The target was a stress-response A/B barrel domain-containing protein: MITHMLVFRFRDDLPPGAAESVLAELETFPSRYPAMRNWRSGVNVSTRDTSMTHGFVVEFPTEQDLLDYLHSDSHERFVRERWRPVIERQAIVSLPTAGDAQPIERGHR

The starting design was an antibody Fv (chains numbered sequentially; heavy residues prefixed H:, light residues L:, target residues unprefixed): VH: QVQLVQSGAEVKKPGSSVKVSCKASGGNFNLYAINWVRQAPGQGLEWMGGIKPYRGKTNYAQKFQGRVTITADKSTSTAYMELSSLRSEDTAVYYCARNLHPNYYGYIRLAVWGQGTTVTVSS VL: QSVLTQPPSASGTPGQRVTISCSGSSSNNDLIGFNWYQQLPGTAPKLLIYDDWRRPSGVPDRFSGSKSGTSASLAISGLQSEDEADYYCAAEDKKTDTVVFGGGIKLTVL

Predicted starting complex, target first:
């Protein structure tokens, strides 16, 4: 299981409705990409760090499922035509969710 | 770090074909698009086409459609460009170049360039 | 077929700000993802700007890119003698999924 997370911020110079249109398309992703699990998205409500305004989190069963999504024609077209023109900055993290950490050795007797 | 190393210079006769290799080192070859760009003496850059090795998808400039074939061999991390029916105006330096990021396919962002391969077509 | 047009040459003096233009054809509004490349004599091109305005790591912030409609601009502030080179714009034609380069511009630093 891979947890895939983005935090992002829109450009300040967008036409009215441009950001909302892209967000609406983003919200269709769980129904478009059947490998996606546990999709969550929303506006950043933190008062500590406001550099990123939005985020989403989603899980994929395997790293291969994540890579197939990232390199799919539909995802590549969305990124090229809709995402990159409107996003000022983002940070992307993909983490394994279980069992991959090395065991902490218990003290020897 | 990522490097692209191309095959050496070639001298060809009109009507023949040339195949230039581009070996990638340091990186996950399968995840990055490879593009081919040529530059005739004293001229500008001209995009010929590219390949996405992950799915084997190719795109070609209309000018070269039917004469150019771009391939990739994942097992050797090598891309190839073959140009057939050579003419004197195909005399140029041929570059391979790799996109900047693997997880964003879209705009061609040619961040890593091979050293170039000079192809001379003369009778 | 989409076309990117650049003036053939430009010049400036050390310390100046120079703006280099790249104009897309008005009959083809499908050009996206403007890139800028610097080519020093006898070398392969170097990526300066991608996705209209973004700089790769290692490119000084005195290089900046912008886009207005189907046209793009590269600005070089604090011009230095080593900035003398050929500069190419490029973009993707989203209709044909192909790449277009401008004809290039020779920048001379006097």
């Amino acid at each position: 299981m891979i947890t895939h997370m983005l935090v992002f911020r829109f450009r300040d110079d967008l036409p009215p409705g441009a950001a909302e249109s892209v967000l609406a398309e983003l919200e269709t992703f769980p129904s478009r990409y059947p490998a996606m699990r546990n999709w969550r998205s929303g506006v950043n409500v933190s008062t500590r760090d406001t550099s990123m305004t939005h985020g989403f989190v989603v899980e994929f069963p395997t790293e291969q499922d994540l890579l197939d999504y990232l390199h799919s024609d539909s995802h590549e077209r969305f990124v090229r035509e809709r995402w990159r023109p409107v996003i000022e900055r983002q940070a992307i993290v993909s983490l394994p969710t279980a069992g991959d950490a090395q065991p902490i050795e218990r003290g020897h007797r | 770090q990522v490097q692209l190393v191309q095959s050496g210079a070639e001298v060809k006769k009109p009507g023949s074909s040339v195949k230039v290799s581009c070996k990638a080192s340091g990186g996950n070859f399968n995840l990055y698009a490879i593009n081919w760009v040529r530059q005739a003496p004293g001229q500008g850059l001209e995009w010929m086409g590219g390949i996405k090795p992950y799915r084997g998808k190719t795109n070609y400039a209309q000018k070269f459609q039917g004469r150019v074939t771009i391939t990739a061999d994942k097992s050797t991390s090598t891309a190839y460009m073959e140009l057939s029916s050579l003419r004197s105006e195909d005399t140029a330096v041929y570059y391979c170049a790799r996109n900047l990021h693997p997880n964003y396919y879209g705009y061609i962002r040619l961040a890593v360039w091979g050293q170039g391969t000079t192809v001379t077509v003369s009778s | 077929q989409s076309v990117l047009t650049q003036p053939p040459s430009a010049s400036g003096t050390p310390g100046q700000r120079v703006t280099i233009s790249c104009s897309g054809s008005s009959s083809n509004n499908d050009l996206i993802g403007f890139n800028w490349y610097q080519q020093l004599p006898g070398t392969a091109p170097k990526l300066l700007i991608y996705d209209d305005w973004r700089r790769p790591s290692g490119v000084p912030d005195r290089f900046s890119g912008s886009k207005s409609g189907t046209s793009a601009s590269l600005a070089i502030s604090g011009l230095q003698s080593e900035d003398e080179a050929d500069y190419y714009c490029a973009a993707e034609d989203k209709k044909t999924d192909t790449v277009v380069f401008g004809g290039g511009i020779k920048l001379t630093v006097l």

All structures and binding effects were model predictions, and experiments might show something different.

The first variant, H:Y54I with H:P102Q, greatly reduced predicted binding. In CDR-H2, H:Y54 had hydrogen-bonded to Q64 and D68 and rested against L67 and H71, whereas H:P102 in CDR-H3 had no stable contact. The variant could not be placed reliably. Losing the tyrosine ring and hydroxyl was a plausible cause, although the two mutations were not separated.

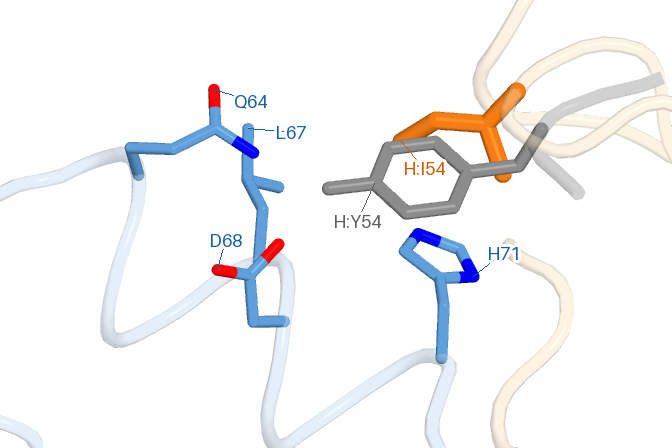
H:Y54I near Q64, L67, D68 and H71, with the old side chain gray, the new one orange and target residues blue. Only one of the repeated predictions is pictured each time, with dashes for its possible hydrogen bonds; the text follows the consensus of the predictions, so the two can differ.

Predicted binding was reduced by H:K57R with H:Y107Q. H:K57 in CDR-H2 had formed a salt bridge with D73, while H:Y107 in CDR-H3 had lain against R80 and R84 and hydrogen-bonded to the R80 backbone. Arginine kept the charge and glutamine gave up an aromatic face, but an uncertain pose left their effects unresolved.

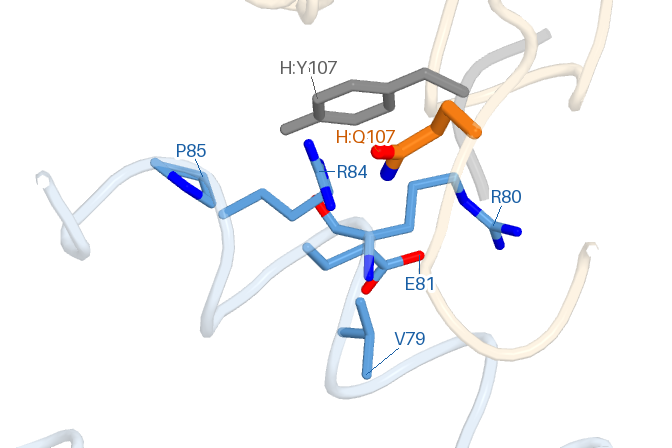
H:Y107Q with V79, R80, E81, R84 and P85.

H:N103T, in CDR-H3, left predicted binding essentially unchanged. The asparagine had lacked a steady partner, and threonine hydrogen-bonded to H71 and E76. Lost packing between L:E92 and R80 may have offset these bonds. The starting sequence remained the working design.

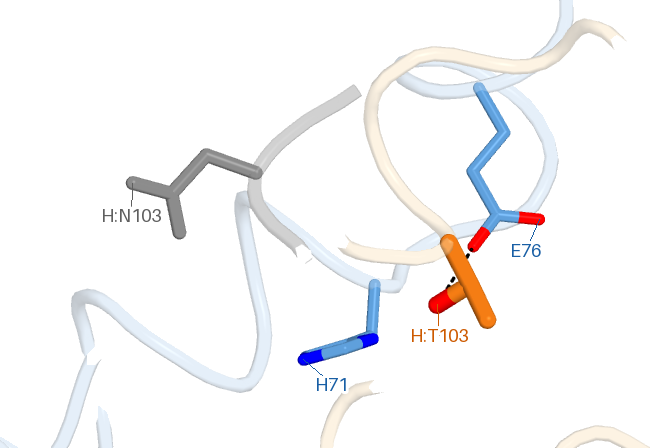
H:N103T near H71 and E76, with the old binder superposed on the new pose.

Combining H:Y54S with L:D97Q sharply reduced predicted binding. Serine removed the ring that had met L67 and H71, and glutamine removed the CDR-L3 charge that had paired with R80. No dependable pose emerged, and either loss could have contributed.

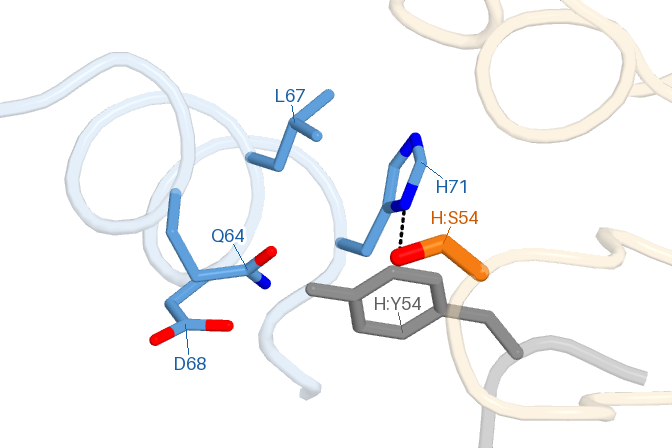
H:Y54S with Q64, L67, D68 and H71.

H:N103E improved predicted binding and was carried forward. Unlike asparagine, glutamate packed against H71, perhaps because of its greater reach. The pose shifted, bringing H:R55 against H71 and H:Y105 against V79, while H:K57 lost its bridge to D73 and H:Y107 released R80. Since threonine's hydrogen bonds had brought no gain, the new packing or placement probably mattered more than polarity alone.

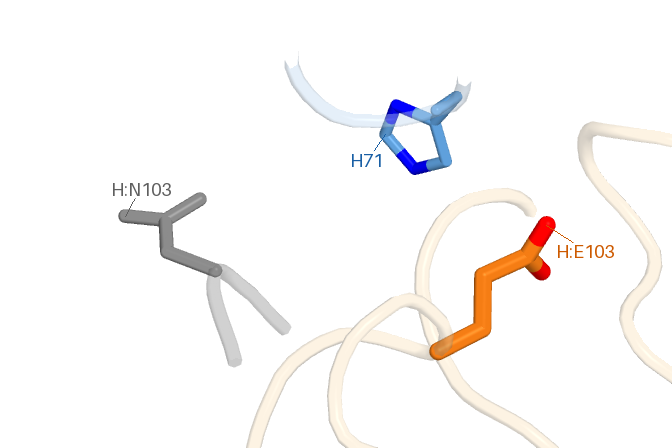
H:N103E beside H71, with the old binder superposed on the new pose.

In this working design, H:K52N reduced predicted binding. The CDR-H2 lysine had formed a salt bridge with E76, despite lying near R80; the shorter, neutral asparagine only grazed H71. The pose moved, and H:Y104 left L70 and H71 for R84. The bridge may therefore have helped to position the heavy-chain loops.

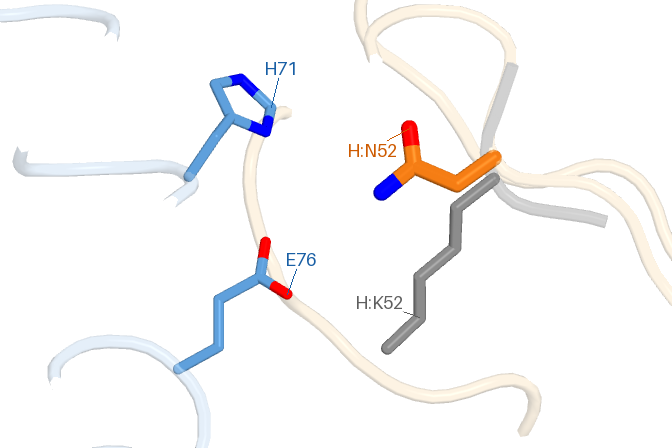
H:K52N with H71 and E76.

The triple variant H:Y54W, H:R55T and L:K94I showed greatly reduced predicted binding. H:Y54 had contacted Q64, L67 and H71, H:R55 had engaged H71 and paired with D73, and L:K94 in CDR-L3 had met R80 and E81. A bulkier ring or the loss of positive charges near target acids could have been responsible, but the new contacts could not be modelled reliably.

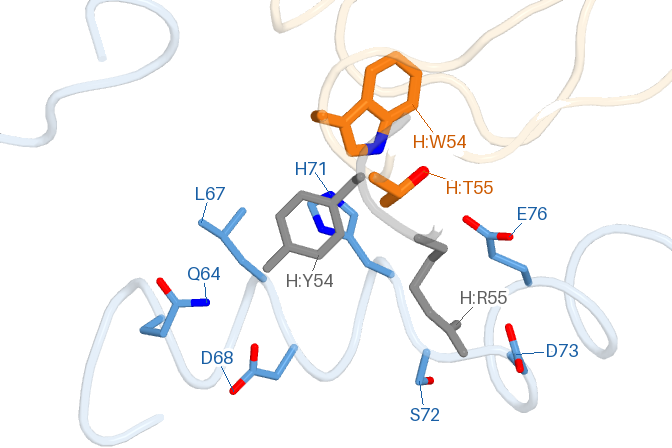
H:Y54W and H:R55T with target residues including Q64, L67, H71 and D73.

Together, H:Y105A and L:W53R improved predicted binding, and both entered the working design. H:A105 gave up the tyrosine's packing on V79 but bonded to R84 through its backbone. In CDR-L2, L:R53 replaced tryptophan packing on E88 with a salt bridge, a natural match for a carboxylate. Bridges also formed from H:K57 to D73 and L:R54 to E88, while that from L:D51 to R84 disappeared. Neither mutation could be credited alone.

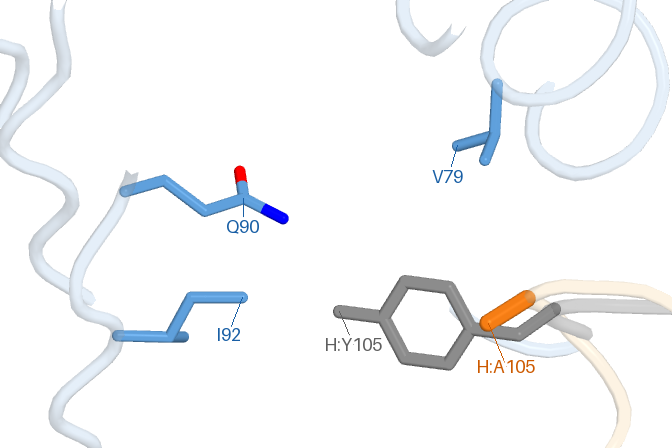
H:Y105A with V79, Q90 and I92.

With L:R54K, predicted binding was about unchanged, and the mutation was set aside. Lysine preserved this CDR-L2 position's hydrogen bond to the E88 backbone. It lost both the E88 salt bridge and the proximity to positively charged R89, effects that may have cancelled.

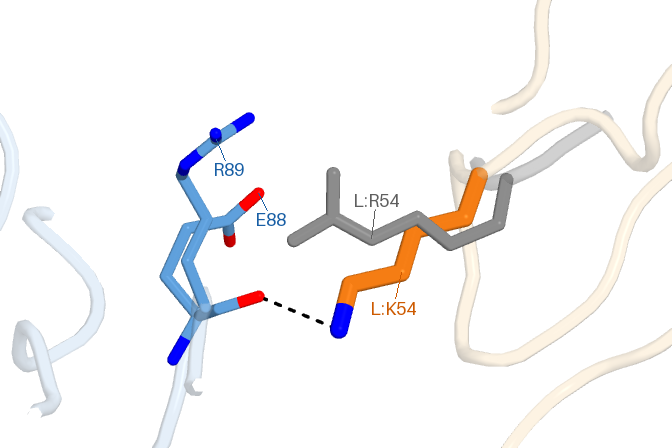
L:R54K with E88 and R89.

H:Y104R strongly reduced predicted binding. This CDR-H3 tyrosine had nestled among L70, H71, H75 and E76, of which arginine retained only L70. The H:E103 hydrogen bond to H71 and the L:R54 bridge to E88 also broke. A flexible, charged chain seemed a poor substitute for a broad ring on this helical surface.

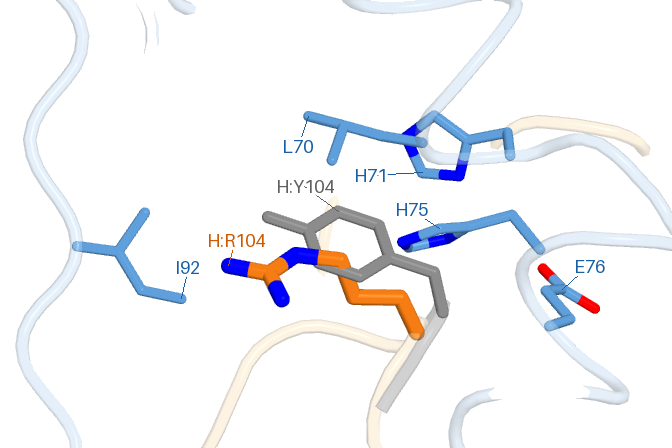
H:Y104R with L70, H71, H75, E76 and I92.

Pairing H:R109K with L:R54L reduced predicted binding. H:R109 in CDR-H3 had sat near the like-charged R84, whereas lysine made no lasting contact. L:L54 lost both interactions with E88 and merely brushed R84. Although H:Y107 regained R80, H:A105 and L:I32 let go of R84. These losses may have outweighed any relief of repulsion.

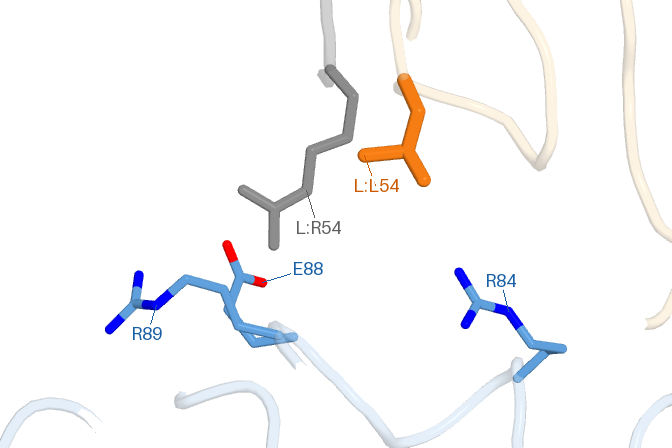
L:R54L with R84, E88 and R89.

Predicted binding was greatly reduced by L:E92I in CDR-L3. Glutamate had formed a salt bridge with R84, but isoleucine scarcely reached R80 or R84, and L:I32 in CDR-L1 lost its packing on R84. A restored bridge from L:D51 to R84 apparently could not compensate for placing a branched aliphatic group beside two arginines.

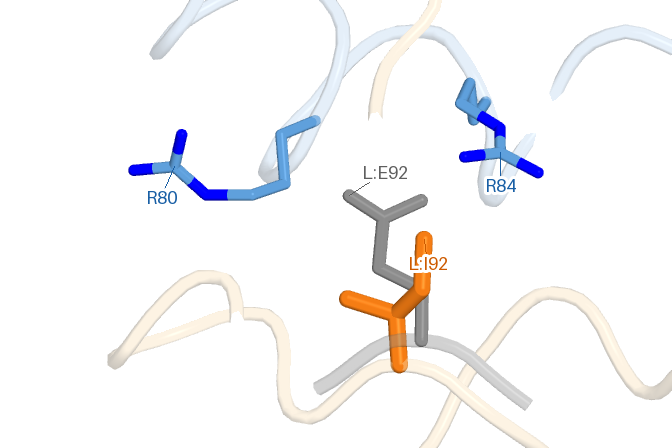
L:E92I with R80 and R84.

A variant carrying H:Y54I, L:R54Y and L:K94R had much reduced predicted binding. The original residues had engaged Q64 and H71, E88, and R80 and E81, respectively. With no trustworthy pose, the effect could not be apportioned, though it again accompanied replacement of H:Y54.

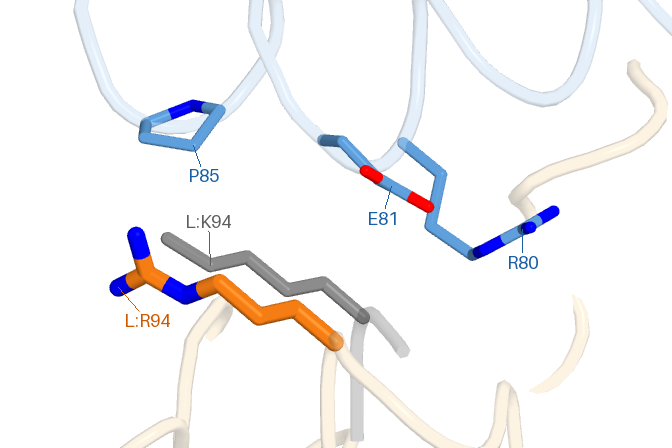
L:K94R near R80, E81 and P85, with the variant superposed on the earlier pose.

The combination of H:A105Y, H:I108G and L:R54K greatly improved predicted binding and became the working design. The restored tyrosine packed against V79, kept the backbone bond to R84 and added a hydrogen bond to Q90. H:I108 had only skimmed R84, and glycine made no steady contact, but it may have given CDR-H3 room to settle. L:K54 kept just the E88 backbone bond, and L:D51 regained its bridge to R84. Because L:R54K alone had been neutral, the heavy-chain pair was the likelier source, though neither member was isolated.

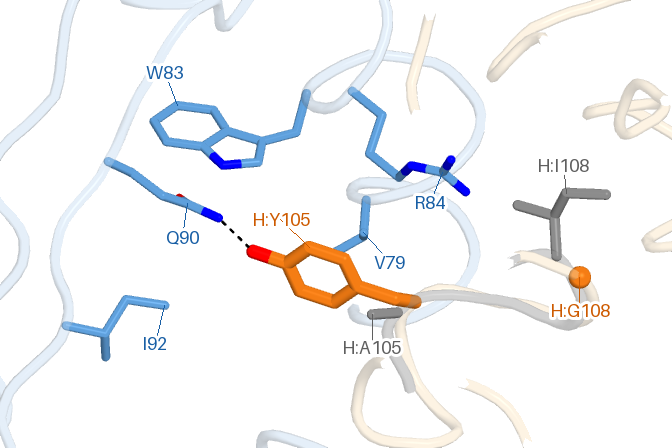
H:A105Y and H:I108G with V79, W83, R84, Q90 and I92.

H:Y54H reduced predicted binding. Histidine still lay against H71 but lost the Q64 hydrogen bond and the L67 packing. As a single mutation, it supported what the combined variants had suggested: tyrosine's length and hydroxyl probably suited this site.

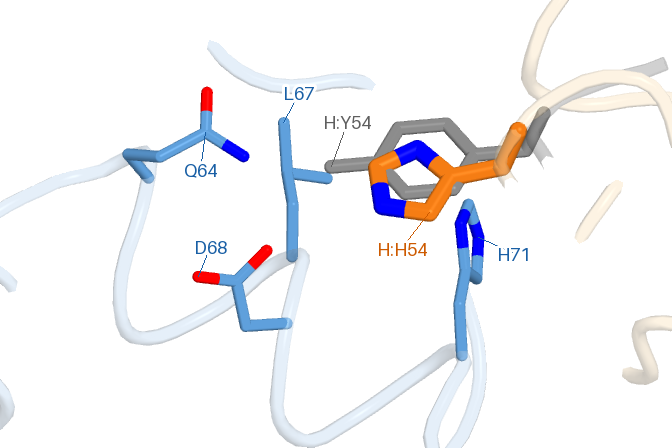
H:Y54H with Q64, L67, D68 and H71.

Introducing H:P53I, H:R109D and L:R53W severely reduced predicted binding. H:53 in CDR-H2 had no stable contact before or after, and H:D109 did not pair with R84 despite the charge reversal. L:W53 exchanged the E88 salt bridge for a glancing contact, while L:K54 lost E88 and H:K57 lost E76. Poorer charge pairing and altered loop shape were both possible causes.

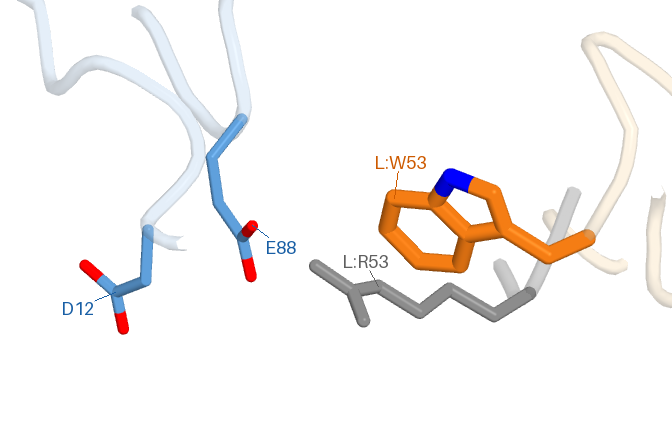
L:R53W with D12 and E88.

Predicted binding was effectively unchanged by L:E92F, which was not retained. Phenylalanine replaced the R84 salt bridge with packing against R80 and R84; elsewhere, L:D51 lost its bridge to R84 and L:R53 gained one to D12. An aromatic face can interact favorably with arginine, which may explain why phenylalanine was tolerated and isoleucine was not.

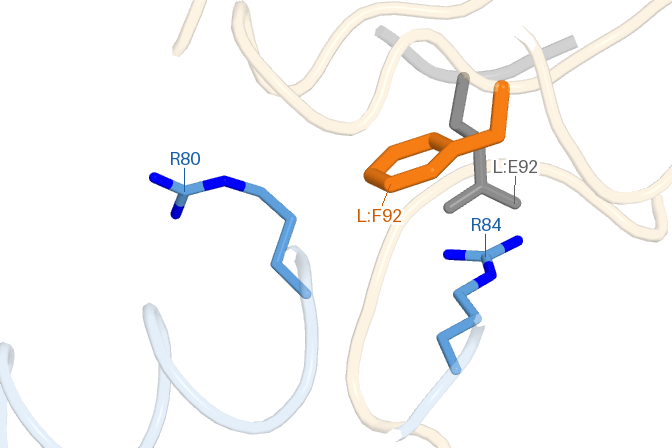
L:E92F with R80 and R84.

The best design carried H:N103E, H:I108G, L:W53R and L:R54K, with a confidently modelled interface and predicted binding greatly improved over the start: VH: QVQLVQSGAEVKKPGSSVKVSCKASGGNFNLYAINWVRQAPGQGLEWMGGIKPYRGKTNYAQKFQGRVTITADKSTSTAYMELSSLRSEDTAVYYCARNLHPEYYGYGRLAVWGQGTTVTVSS VL: QSVLTQPPSASGTPGQRVTISCSGSSSNNDLIGFNWYQQLPGTAPKLLIYDDRKRPSGVPDRFSGSKSGTSASLAISGLQSEDEADYYCAAEDKKTDTVVFGGGIKLTVL

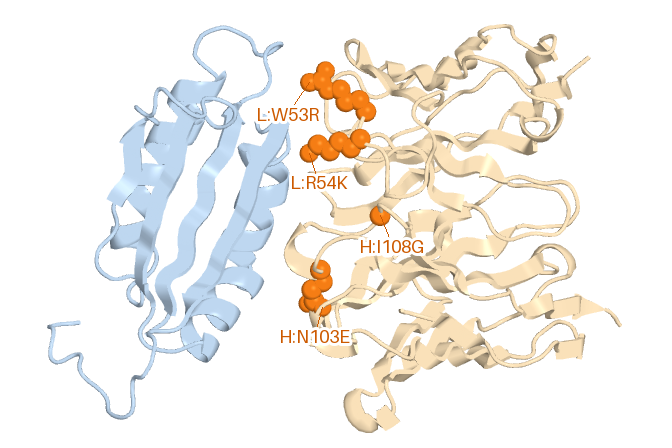
The final complex, with the target pale blue, the binder pale orange and side chains differing from the start as orange spheres.

Overall, the predictions favored tyrosines against the target's helices: H:Y54 at Q64, L67 and H71, H:Y104 among L70, H71, H75 and E76, and H:Y105 at V79, in the company of H:G108. Glutamate at H:103 added contact with H71. Around these, they favored complementary charges, with H:K52, H:R55 and H:K57 facing D73 and E76, L:R53 and a basic L:54 facing E88, and L:D51, L:E92 and L:D97 facing R84 and R80. Phenylalanine was an acceptable alternative at L:92. The changes to avoid, by these predictions, were replacing H:Y54 or H:Y104, shortening and neutralizing H:K52, and placing isoleucine at L:92; hydrophobic residues opposite E88 also appeared unfavorable, although they were compared only alongside other mutations.